# Mutating an antibody Fv against an HPr family phosphocarrier protein

The target is an HPr family phosphocarrier protein from Eubacteriales.

Target sequence: MLEFKVLLNMIEDAKKFVSIASKYNMDIIARNPKSIYEVDASSIMGMFSLDLSDPIIITTNNDELGRKFKTEVKKYIVH

Starting Fv, numbered sequentially along each chain: VH: QVQLVQSGAEMKKPGSSVKVSCKASGGTFRSLRADWVRQAPGQGLEWMGGIAPTSGLTKYAEKFQGRLTITADRATNTAYMELSSLRFEDTAIYYCARKLRSLNRIDDTWYWGQGTLVTVSS VL: DIVMTQSPLSLPVTPGEPASISCRSNQSLLNGFGILLLNWYLQRPGQSPQVLIYFASSRAPGVPDRFSGSGSGTDFTLKISRVEAEDVGVYYCMQQFDEPYTFGPGTKVDIK

The two are predicted to dock like this:
Amino acid sequence: MLEFKVLLNMIEDAKKFVSIASKYNMDIIARNPKSIYEVDASSIMGMFSLDLSDPIIITTNNDELGRKFKTEVKKYIVH
Amino acid sequence: QVQLVQSGAEMKKPGSSVKVSCKASGGTFRSLRADWVRQAPGQGLEWMGGIAPTSGLTKYAEKFQGRLTITADRATNTAYMELSSLRFEDTAIYYCARKLRSLNRIDDTWYWGQGTLVTVSS
Amino acid sequence: DIVMTQSPLSLPVTPGEPASISCRSNQSLLNGFGILLLNWYLQRPGQSPQVLIYFASSRAPGVPDRFSGSGSGTDFTLKISRVEAEDVGVYYCMQQFDEPYTFGPGTKVDIK
């Protein structure tokens, strides 16, 4: 299970992130830190229901596809 | 077909505890969230708390803090609530509500279990 | 806590006629990206609740298009364009904007 943080505080960044996430046949879960509210990263309405002004946590359930996904979204990753 | 099946009705005495289970079945799916909601006789719906199975984080409504515990077992796709120090006013139908996606579905949606009647009486 | 109210609390209907249910919150449910964090549920007699509408206006899978939702920051409406006998039950709105999540008191829709 792969976990990393992204910052998607621009509307076009969030749209692009969702478009990329939708290409993968795996679970990609997004949440705000310390929140029990989780959404599918391939859902545009779900992603916009998060607080995107701060970094969000991404979790994947496939290590091989997750590493490929992480590389494709590298520009959004923060620490 | 995704189904949520809850454990059976319980008769409890004041001061005891109850543990209610909620198993998701009917396919391969991802559980994003499990919430517990209760409904006292003739009353509306009351959110009690929830768990995010991915992070393990829990949140409880303040009135239940200290006597409600929500857990999940991802291996069995089962969520649990345990309510201790039961009172007469805890008599209610307890529902699990889960945000699930089956393997072949595009969107997430909320599913509700059939409810579990817990009756607290002397 | 966010307080949710509904009106009417009881709504007698005739099949084939439209119906409208209002929901109001004591603070805005609109987030910074224009998403309204308000859901609608139907609890039919003797059944558990089921989701009808999420994000104020998005129908859940399998929900007929006679159901529609709309709203703005604090004011929300559920409409049924032509009521059917199976639409009888209690309709609840619920906010998911801030914890604890809270429900409206419910609107009982029944055949008159």
């Amino acid at each position: 299970m792969l976990e990393f943080k992204v910052l998607l505080n621009m509307i076009e960044d969030a749209k692009k992130f969702v478009s990329i996430a939708s290409k993968y046949n795996m679970d990609i879960i997004a949440r705000n830190p310390k929140s029990i509210y989780e959404v599918d990263a391939s859902s545009i309405m779900g992603m916009f229901s998060l607080d995107l002004s701060d970094p969000i946590i991404i979790t994947t359930n496939n290590d091989e596809l997750g590493r490929k996904f992480k590389t494709e979204v590298k520009k959004y990753i923060v620490h | 077909q995704v189904q949520l099946v809850q454990s059976g009705a319980e008769m409890k005495k004041p001061g005891s505890s109850v543990k209610v289970s909620c198993k998701a079945s009917g396919g391969t799916f991802r559980s994003l969230r499990a919430d517990w909601v209760r409904q006292a006789p003739g009353q509306g719906l009351e959110w009690m708390g929830g768990i995010a199975p991915t992070s393990g984080l829990t949140k409880y409504a303040e009135k239940f803090q200290g006597r409600l515990t929500i857990t999940a077992d991802r291996a069995t796709n089962t969520a649990y609530m345990e309510l201790s120090s039961l009172r007469f006013e805890d008599t209610a139908i307890y529902y699990c509500a889960r945000k699930l996606r089956s393997l072949n579905r595009i969107d997430d949606t909320w599913y509700w279990g059939q409810g579990t009647l817990v009756t607290v009486s002397s | 806590d966010i307080v949710m109210t509904q009106s009417p609390l009881s709504l007698p209907v005739t099949p084939g006629e439209p119906a409208s249910i209002s929901c109001r919150s004591n603070q805005s449910l609109l987030n910074g990206f224009g998403i309204l964090l308000l859901n609608w549920y139907l609890q039919r007699p003797g059944q558990s609740p089921q989701v009808l509408i999420y994000f104020a206006s998005s129908r859940a899978p399998g929900v007929p298009d006679r159901f529609s939702g709309s709203g703005s920051g604090t004011d929300f409406t559920l409409k049924i364009s032509r009521v059917e006998a199976e639409d009888v039950g209690v309709y609840y709105c619920m906010q998911q904007f801030d914890e604890p999540y809270t429900f409206g008191p419910g609107t009982k829709v029944d055949i008159k």

All structures and binding outcomes here are computational estimates, and none has been measured.

## Round 1: heavy-chain L32W + K99Y + D108K

Q: What do two new aromatics and a charge reversal do across CDR-H1 and CDR-H3?

A: The variant ranks worse, so the starting design remains the baseline. Originally, heavy-chain Leu32 rests on target Ile29, heavy-chain Lys99 hydrogen-bonds to the target's Glu38 backbone, and heavy-chain Asp108 lies near the like-charged target Asp40. The variant cannot be placed reliably, leaving the cause unknown.

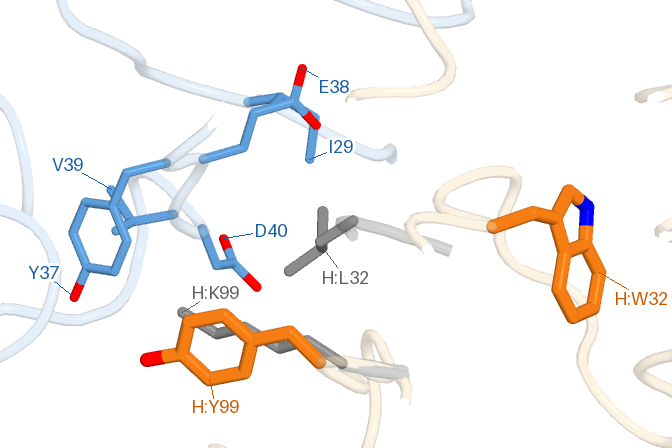
Heavy-chain L32W + K99Y overlaid on the earlier pose near target Ile29 and Glu38, with old side chains gray, new ones orange and target residues blue. Each close-up shows one of several predicted models, with close polar atoms joined by dashes; the description keeps to bonds found in a majority of the models.

## Round 2: light-chain F33N

Q: How does a small amide compare with an aromatic ring in CDR-L1?

A: The modelled interaction gets stronger, and this becomes the baseline. The phenylalanine lies against target Ile11, Phe48 and Leu52. Asparagine still touches target Phe48 and hydrogen-bonds to the backbone of target Phe48 and Leu50. This hydrophobic patch apparently offers backbone groups that an amide can satisfy and a phenyl ring cannot.

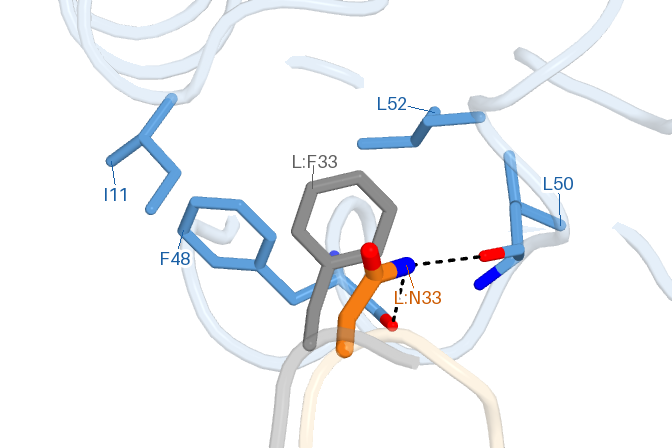
Light-chain F33N beside target Ile11, Phe48, Leu50 and Leu52.

## Round 3: heavy-chain L57M + K59M + light-chain F55E

Q: What follows from two methionines in CDR-H2 and a glutamate in CDR-L2?

A: Predicted binding is far weaker, and the baseline stays. There, heavy-chain Leu57 and Lys59 touch target Lys34 and Ile36 respectively, while light-chain Phe55 covers target Met45 and Ser49. Burying a charge against that helix may be costly, but the variant has no dependable pose to check.

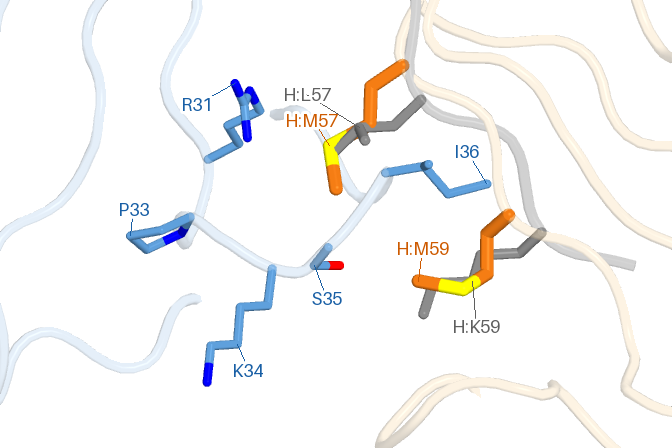
Heavy-chain L57M + K59M with target Lys34, Ser35 and Ile36.

## Round 4: heavy-chain R33T + light-chain S58I

Q: What happens when a CDR-H1 side chain shrinks and one in CDR-L2 grows?

A: The pair ranks far better and is carried forward. Threonine keeps arginine's hydrogen bond to the target's Ile36 backbone and adds one to target Glu38. Isoleucine packs against target Met45, which serine only grazes. Heavy-chain Lys59 also gains a bond to the target's Lys34 backbone, suggesting a closer fit to this loop. This round alone cannot divide the credit.

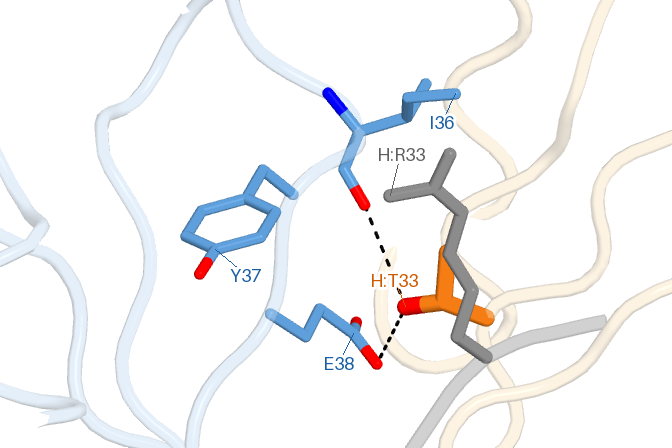
Heavy-chain R33T beside target Ile36, Tyr37 and Glu38.

## Round 5: heavy-chain I106K + D108L

Q: Does adding a base and removing an acid in CDR-H3 matter?

A: The ranking hardly moves, and neither mutation is kept. Leucine replaces a like-charge encounter with packing on target Val39 and Asp40, while heavy-chain position 106 makes no lasting contact either way. Light-chain Leu37 loses target Ser49, perhaps offsetting any benefit.

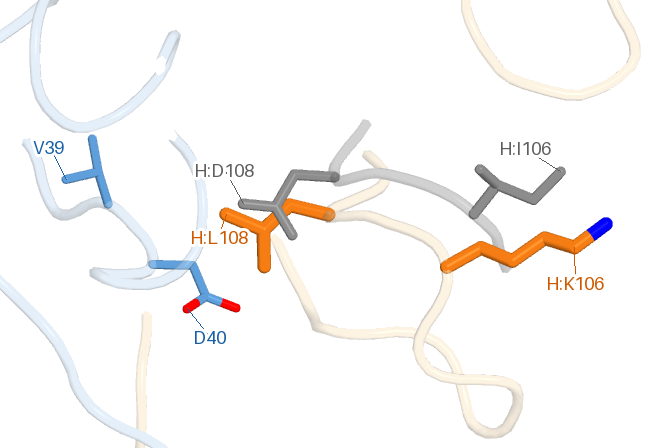
Heavy-chain I106K + D108L with target Val39 and Asp40.

## Round 6: heavy-chain S55W + light-chain L37H

Q: How do new rings fare in CDR-H2 and CDR-L1?

A: Predicted binding is about the same, so the baseline stands. Serine only brushes target Arg31, whereas tryptophan spreads over target residues including Ile29, Arg31 and Thr59 and hydrogen-bonds to target Glu3. Histidine adds a bond to the target's Ser49 backbone. However, heavy-chain Leu57 loses target Lys34 and Ser35. A broader footprint need not rank better.

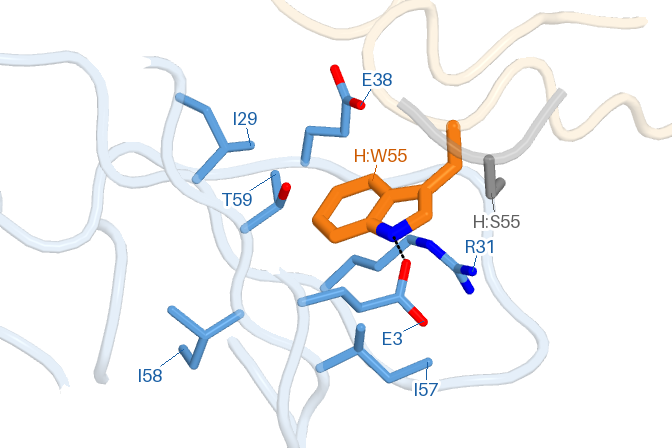
Heavy-chain S55W among target Glu3, Ile29, Arg31 and Thr59.

## Round 7: heavy-chain R101M + light-chain I35H + I58V

Q: What if a CDR-H3 arginine and two light-chain isoleucines change together?

A: The variant underperforms badly in silico and is dropped. Methionine gives up arginine's salt bridge to target Asp40 and hydrogen bond to target Ser42. On the target helix, histidine keeps Phe48 but loses Met45 and Ser49, and valine scarcely reaches Met45. With both regions disturbed, no single mutation can be blamed.

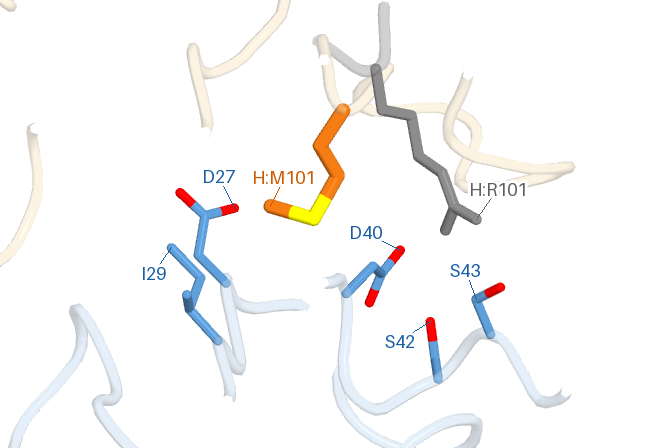
Heavy-chain R101M near target Asp27, Asp40 and Ser42.

## Round 8: heavy-chain A52G + L57T + I106K

Q: What comes of trimming two CDR-H2 residues while adding lysine to CDR-H3?

A: The computed result is roughly a tie, and the baseline holds. Glycine loses most of alanine's contact with target Ile36 and Glu38. Threonine keeps target Lys34 and Ser35 but loses Ile36, and the lysine finds no steady partner. New packing elsewhere, including heavy-chain Trp47 on target Ile36, may compensate.

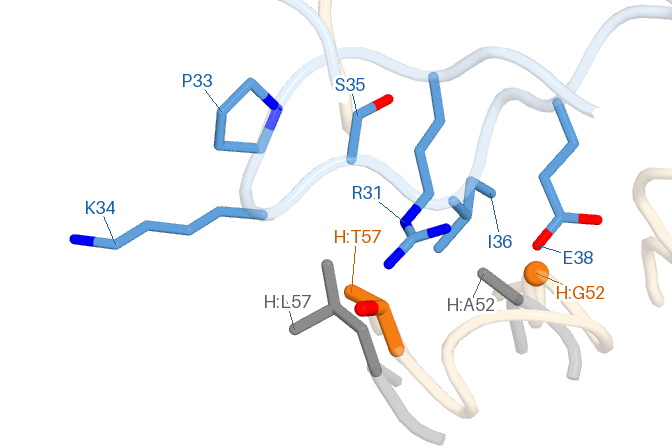
Heavy-chain A52G + L57T with target Lys34, Ser35, Ile36 and Glu38.

## Round 9: heavy-chain L57T

Q: How does that threonine behave alone?

A: It is computed to be unfavorable and is set aside. Leucine spans target Lys34, Ser35 and Ile36, but threonine reaches only the first. Light-chain Gln96 also loses target Tyr37. The accompanying mutations in round 8 seem to have masked this cost.

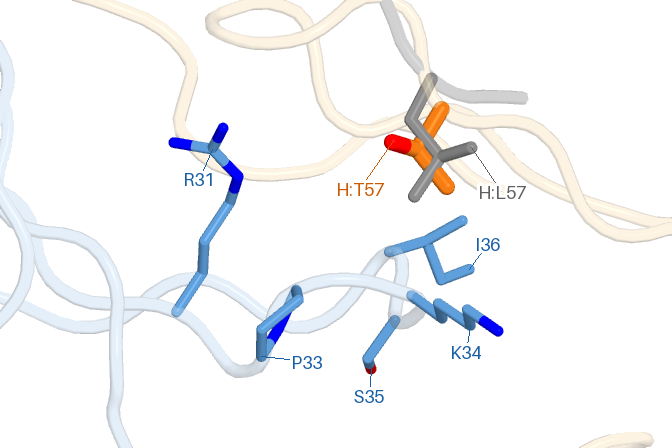
Heavy-chain L57T beside target Lys34, Ser35 and Ile36.

## Round 10: heavy-chain S31Q

Q: Does a longer polar side chain in CDR-H1 change anything?

A: The modelled interaction is essentially unchanged, so serine stays. It skims target Ile29 and Glu38, and glutamine skims only the latter. The extra length finds no new partner.

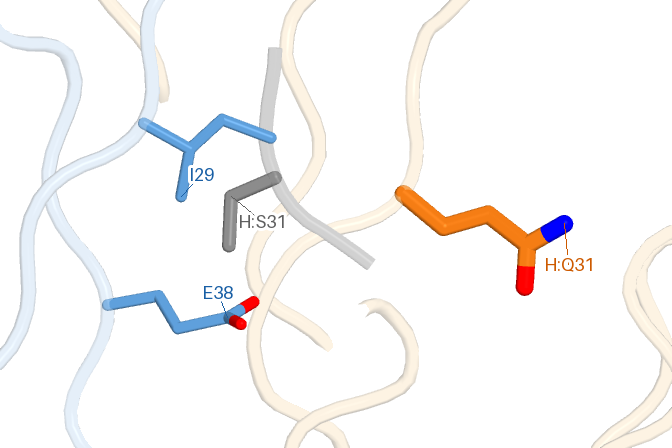
Heavy-chain S31Q near target Ile29 and Glu38.

## Round 11: heavy-chain A52G + L57T + R101S

Q: What if the trimmed CDR-H2 comes with a serine in CDR-H3?

A: This design is predicted to bind more tightly and becomes the baseline. Serine hydrogen-bonds to target Asp40 in place of arginine's salt bridge. Glycine and threonine shed packing as in round 8, while the heavy-chain Ser55 backbone gains a bond to target Glu38. Comparison with that round suggests R101S helps in this combination, though it is not tested alone.

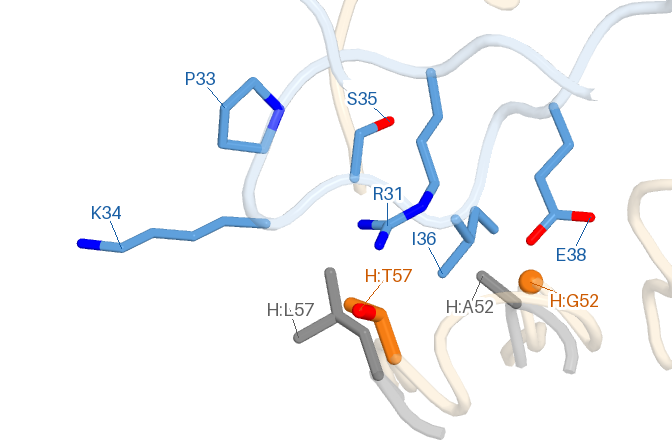
Heavy-chain A52G + L57T with target Arg31, Lys34, Ser35 and Glu38.

## Round 12: heavy-chain L103I

Q: Does side-chain branching matter at this CDR-H3 position?

A: The two designs rank about level, and leucine stays. Neither residue touches the target consistently. Heavy-chain Asp108 no longer sits close to target Asp40, without evident benefit.

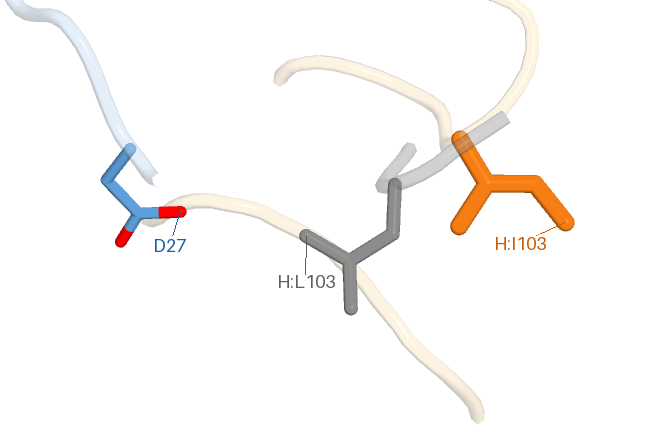
Heavy-chain L103I with target Asp27.

## Round 13: heavy-chain T33R

Q: What happens when arginine returns to this CDR-H1 position?

A: The modelled interaction gets much weaker, so threonine is retained. Threonine hydrogen-bonds to the backbone of target Ile36 and Glu38, whereas arginine here only leans on target Ile36 and Tyr37. This isolated reversal suggests that a short hydroxyl side chain suits the loop's backbone far better than a long, charged one.

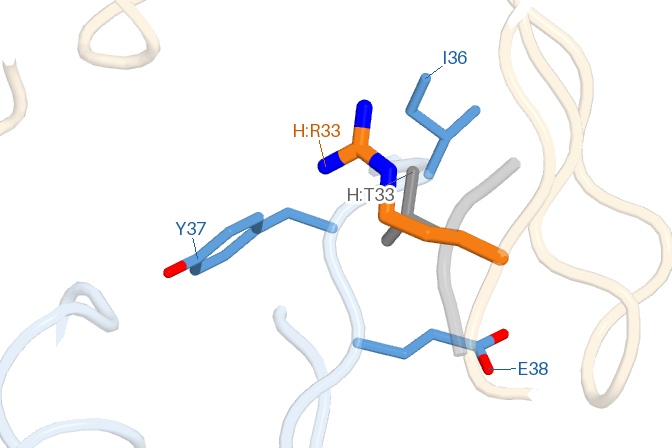
Heavy-chain T33R beside target Ile36, Tyr37 and Glu38.

## Round 14: heavy-chain R30I + K99L + light-chain I35V

Q: What results when two basic residues turn hydrophobic and a CDR-L1 side chain shortens?

A: Little changes in the ranking, and the baseline remains. Isoleucine trades arginine's salt bridges with target Asp27 and Asp40 for packing on target Ile29. Leucine loses lysine's bonds to target Tyr37 and Glu38, and valine loses target Met45 and Ser49. A new backbone bond between heavy-chain Ser102 and target Asp40 may help, but the contacts do not fully explain the tie.

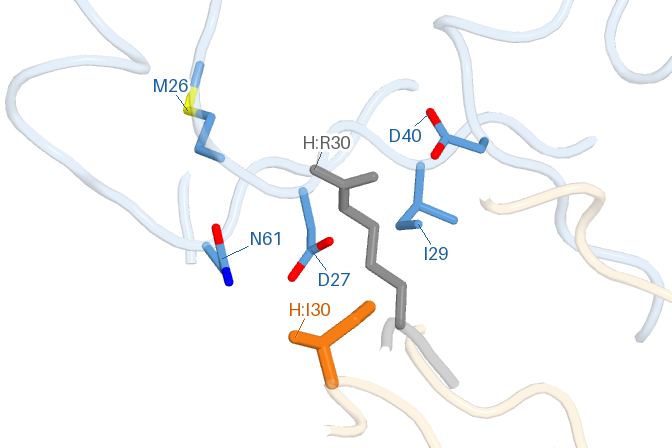
Heavy-chain R30I near target Asp27, Ile29 and Asp40.

## Round 15: light-chain I58V

Q: What does removing one carbon from this CDR-L2 residue do?

A: The mutation is about neutral in silico and is not adopted. In this baseline isoleucine only grazes target Met45, as does valine, so there seems little packing to lose.

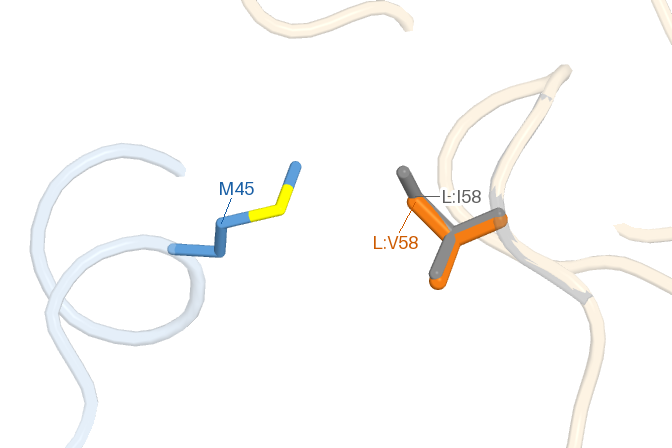
Light-chain I58V beside target Met45.

## Heavy-chain R33T + A52G + L57T + R101S + light-chain F33N + S58I

The best design comes from round 11. It ranks far better than the start and has a confidently predicted interface.

Final sequence: VH: QVQLVQSGAEMKKPGSSVKVSCKASGGTFRSLTADWVRQAPGQGLEWMGGIGPTSGTTKYAEKFQGRLTITADRATNTAYMELSSLRFEDTAIYYCARKLSSLNRIDDTWYWGQGTLVTVSS VL: DIVMTQSPLSLPVTPGEPASISCRSNQSLLNGNGILLLNWYLQRPGQSPQVLIYFASIRAPGVPDRFSGSGSGTDFTLKISRVEAEDVGVYYCMQQFDEPYTFGPGTKVDIK

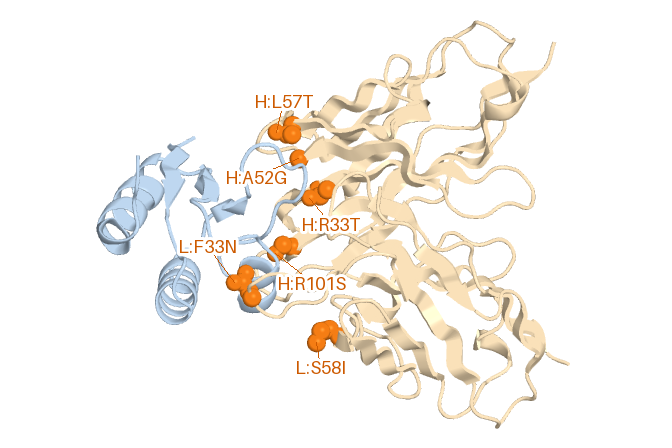
The final complex, with the target pale blue, the binder pale orange and side chains that differ from the start as orange spheres.

## What this target wants from a binder

The predictions favor short polar side chains that reach the target's backbone. The clearest cases are heavy-chain Thr33, against target Ile36 and Glu38, and light-chain Asn33, against target Phe48 and Leu50. Heavy-chain Ser101, facing target Asp40, is favored together with heavy-chain Gly52 and Thr57.

Hydrophobic light-chain Ile35 and Phe55 cover the target helix at Met45 and Ser49. Variants with polar replacements there rank far worse, although they carry other mutations too. The charged contacts of heavy-chain Arg30 and Lys99 appear replaceable in at least one combination.

The predictions argue against arginine at heavy-chain position 33 and against heavy-chain L57T alone. Variants that enlarge heavy-chain Ser55, remove the charge of heavy-chain Asp108 or alter residues with little target contact show no computed gain.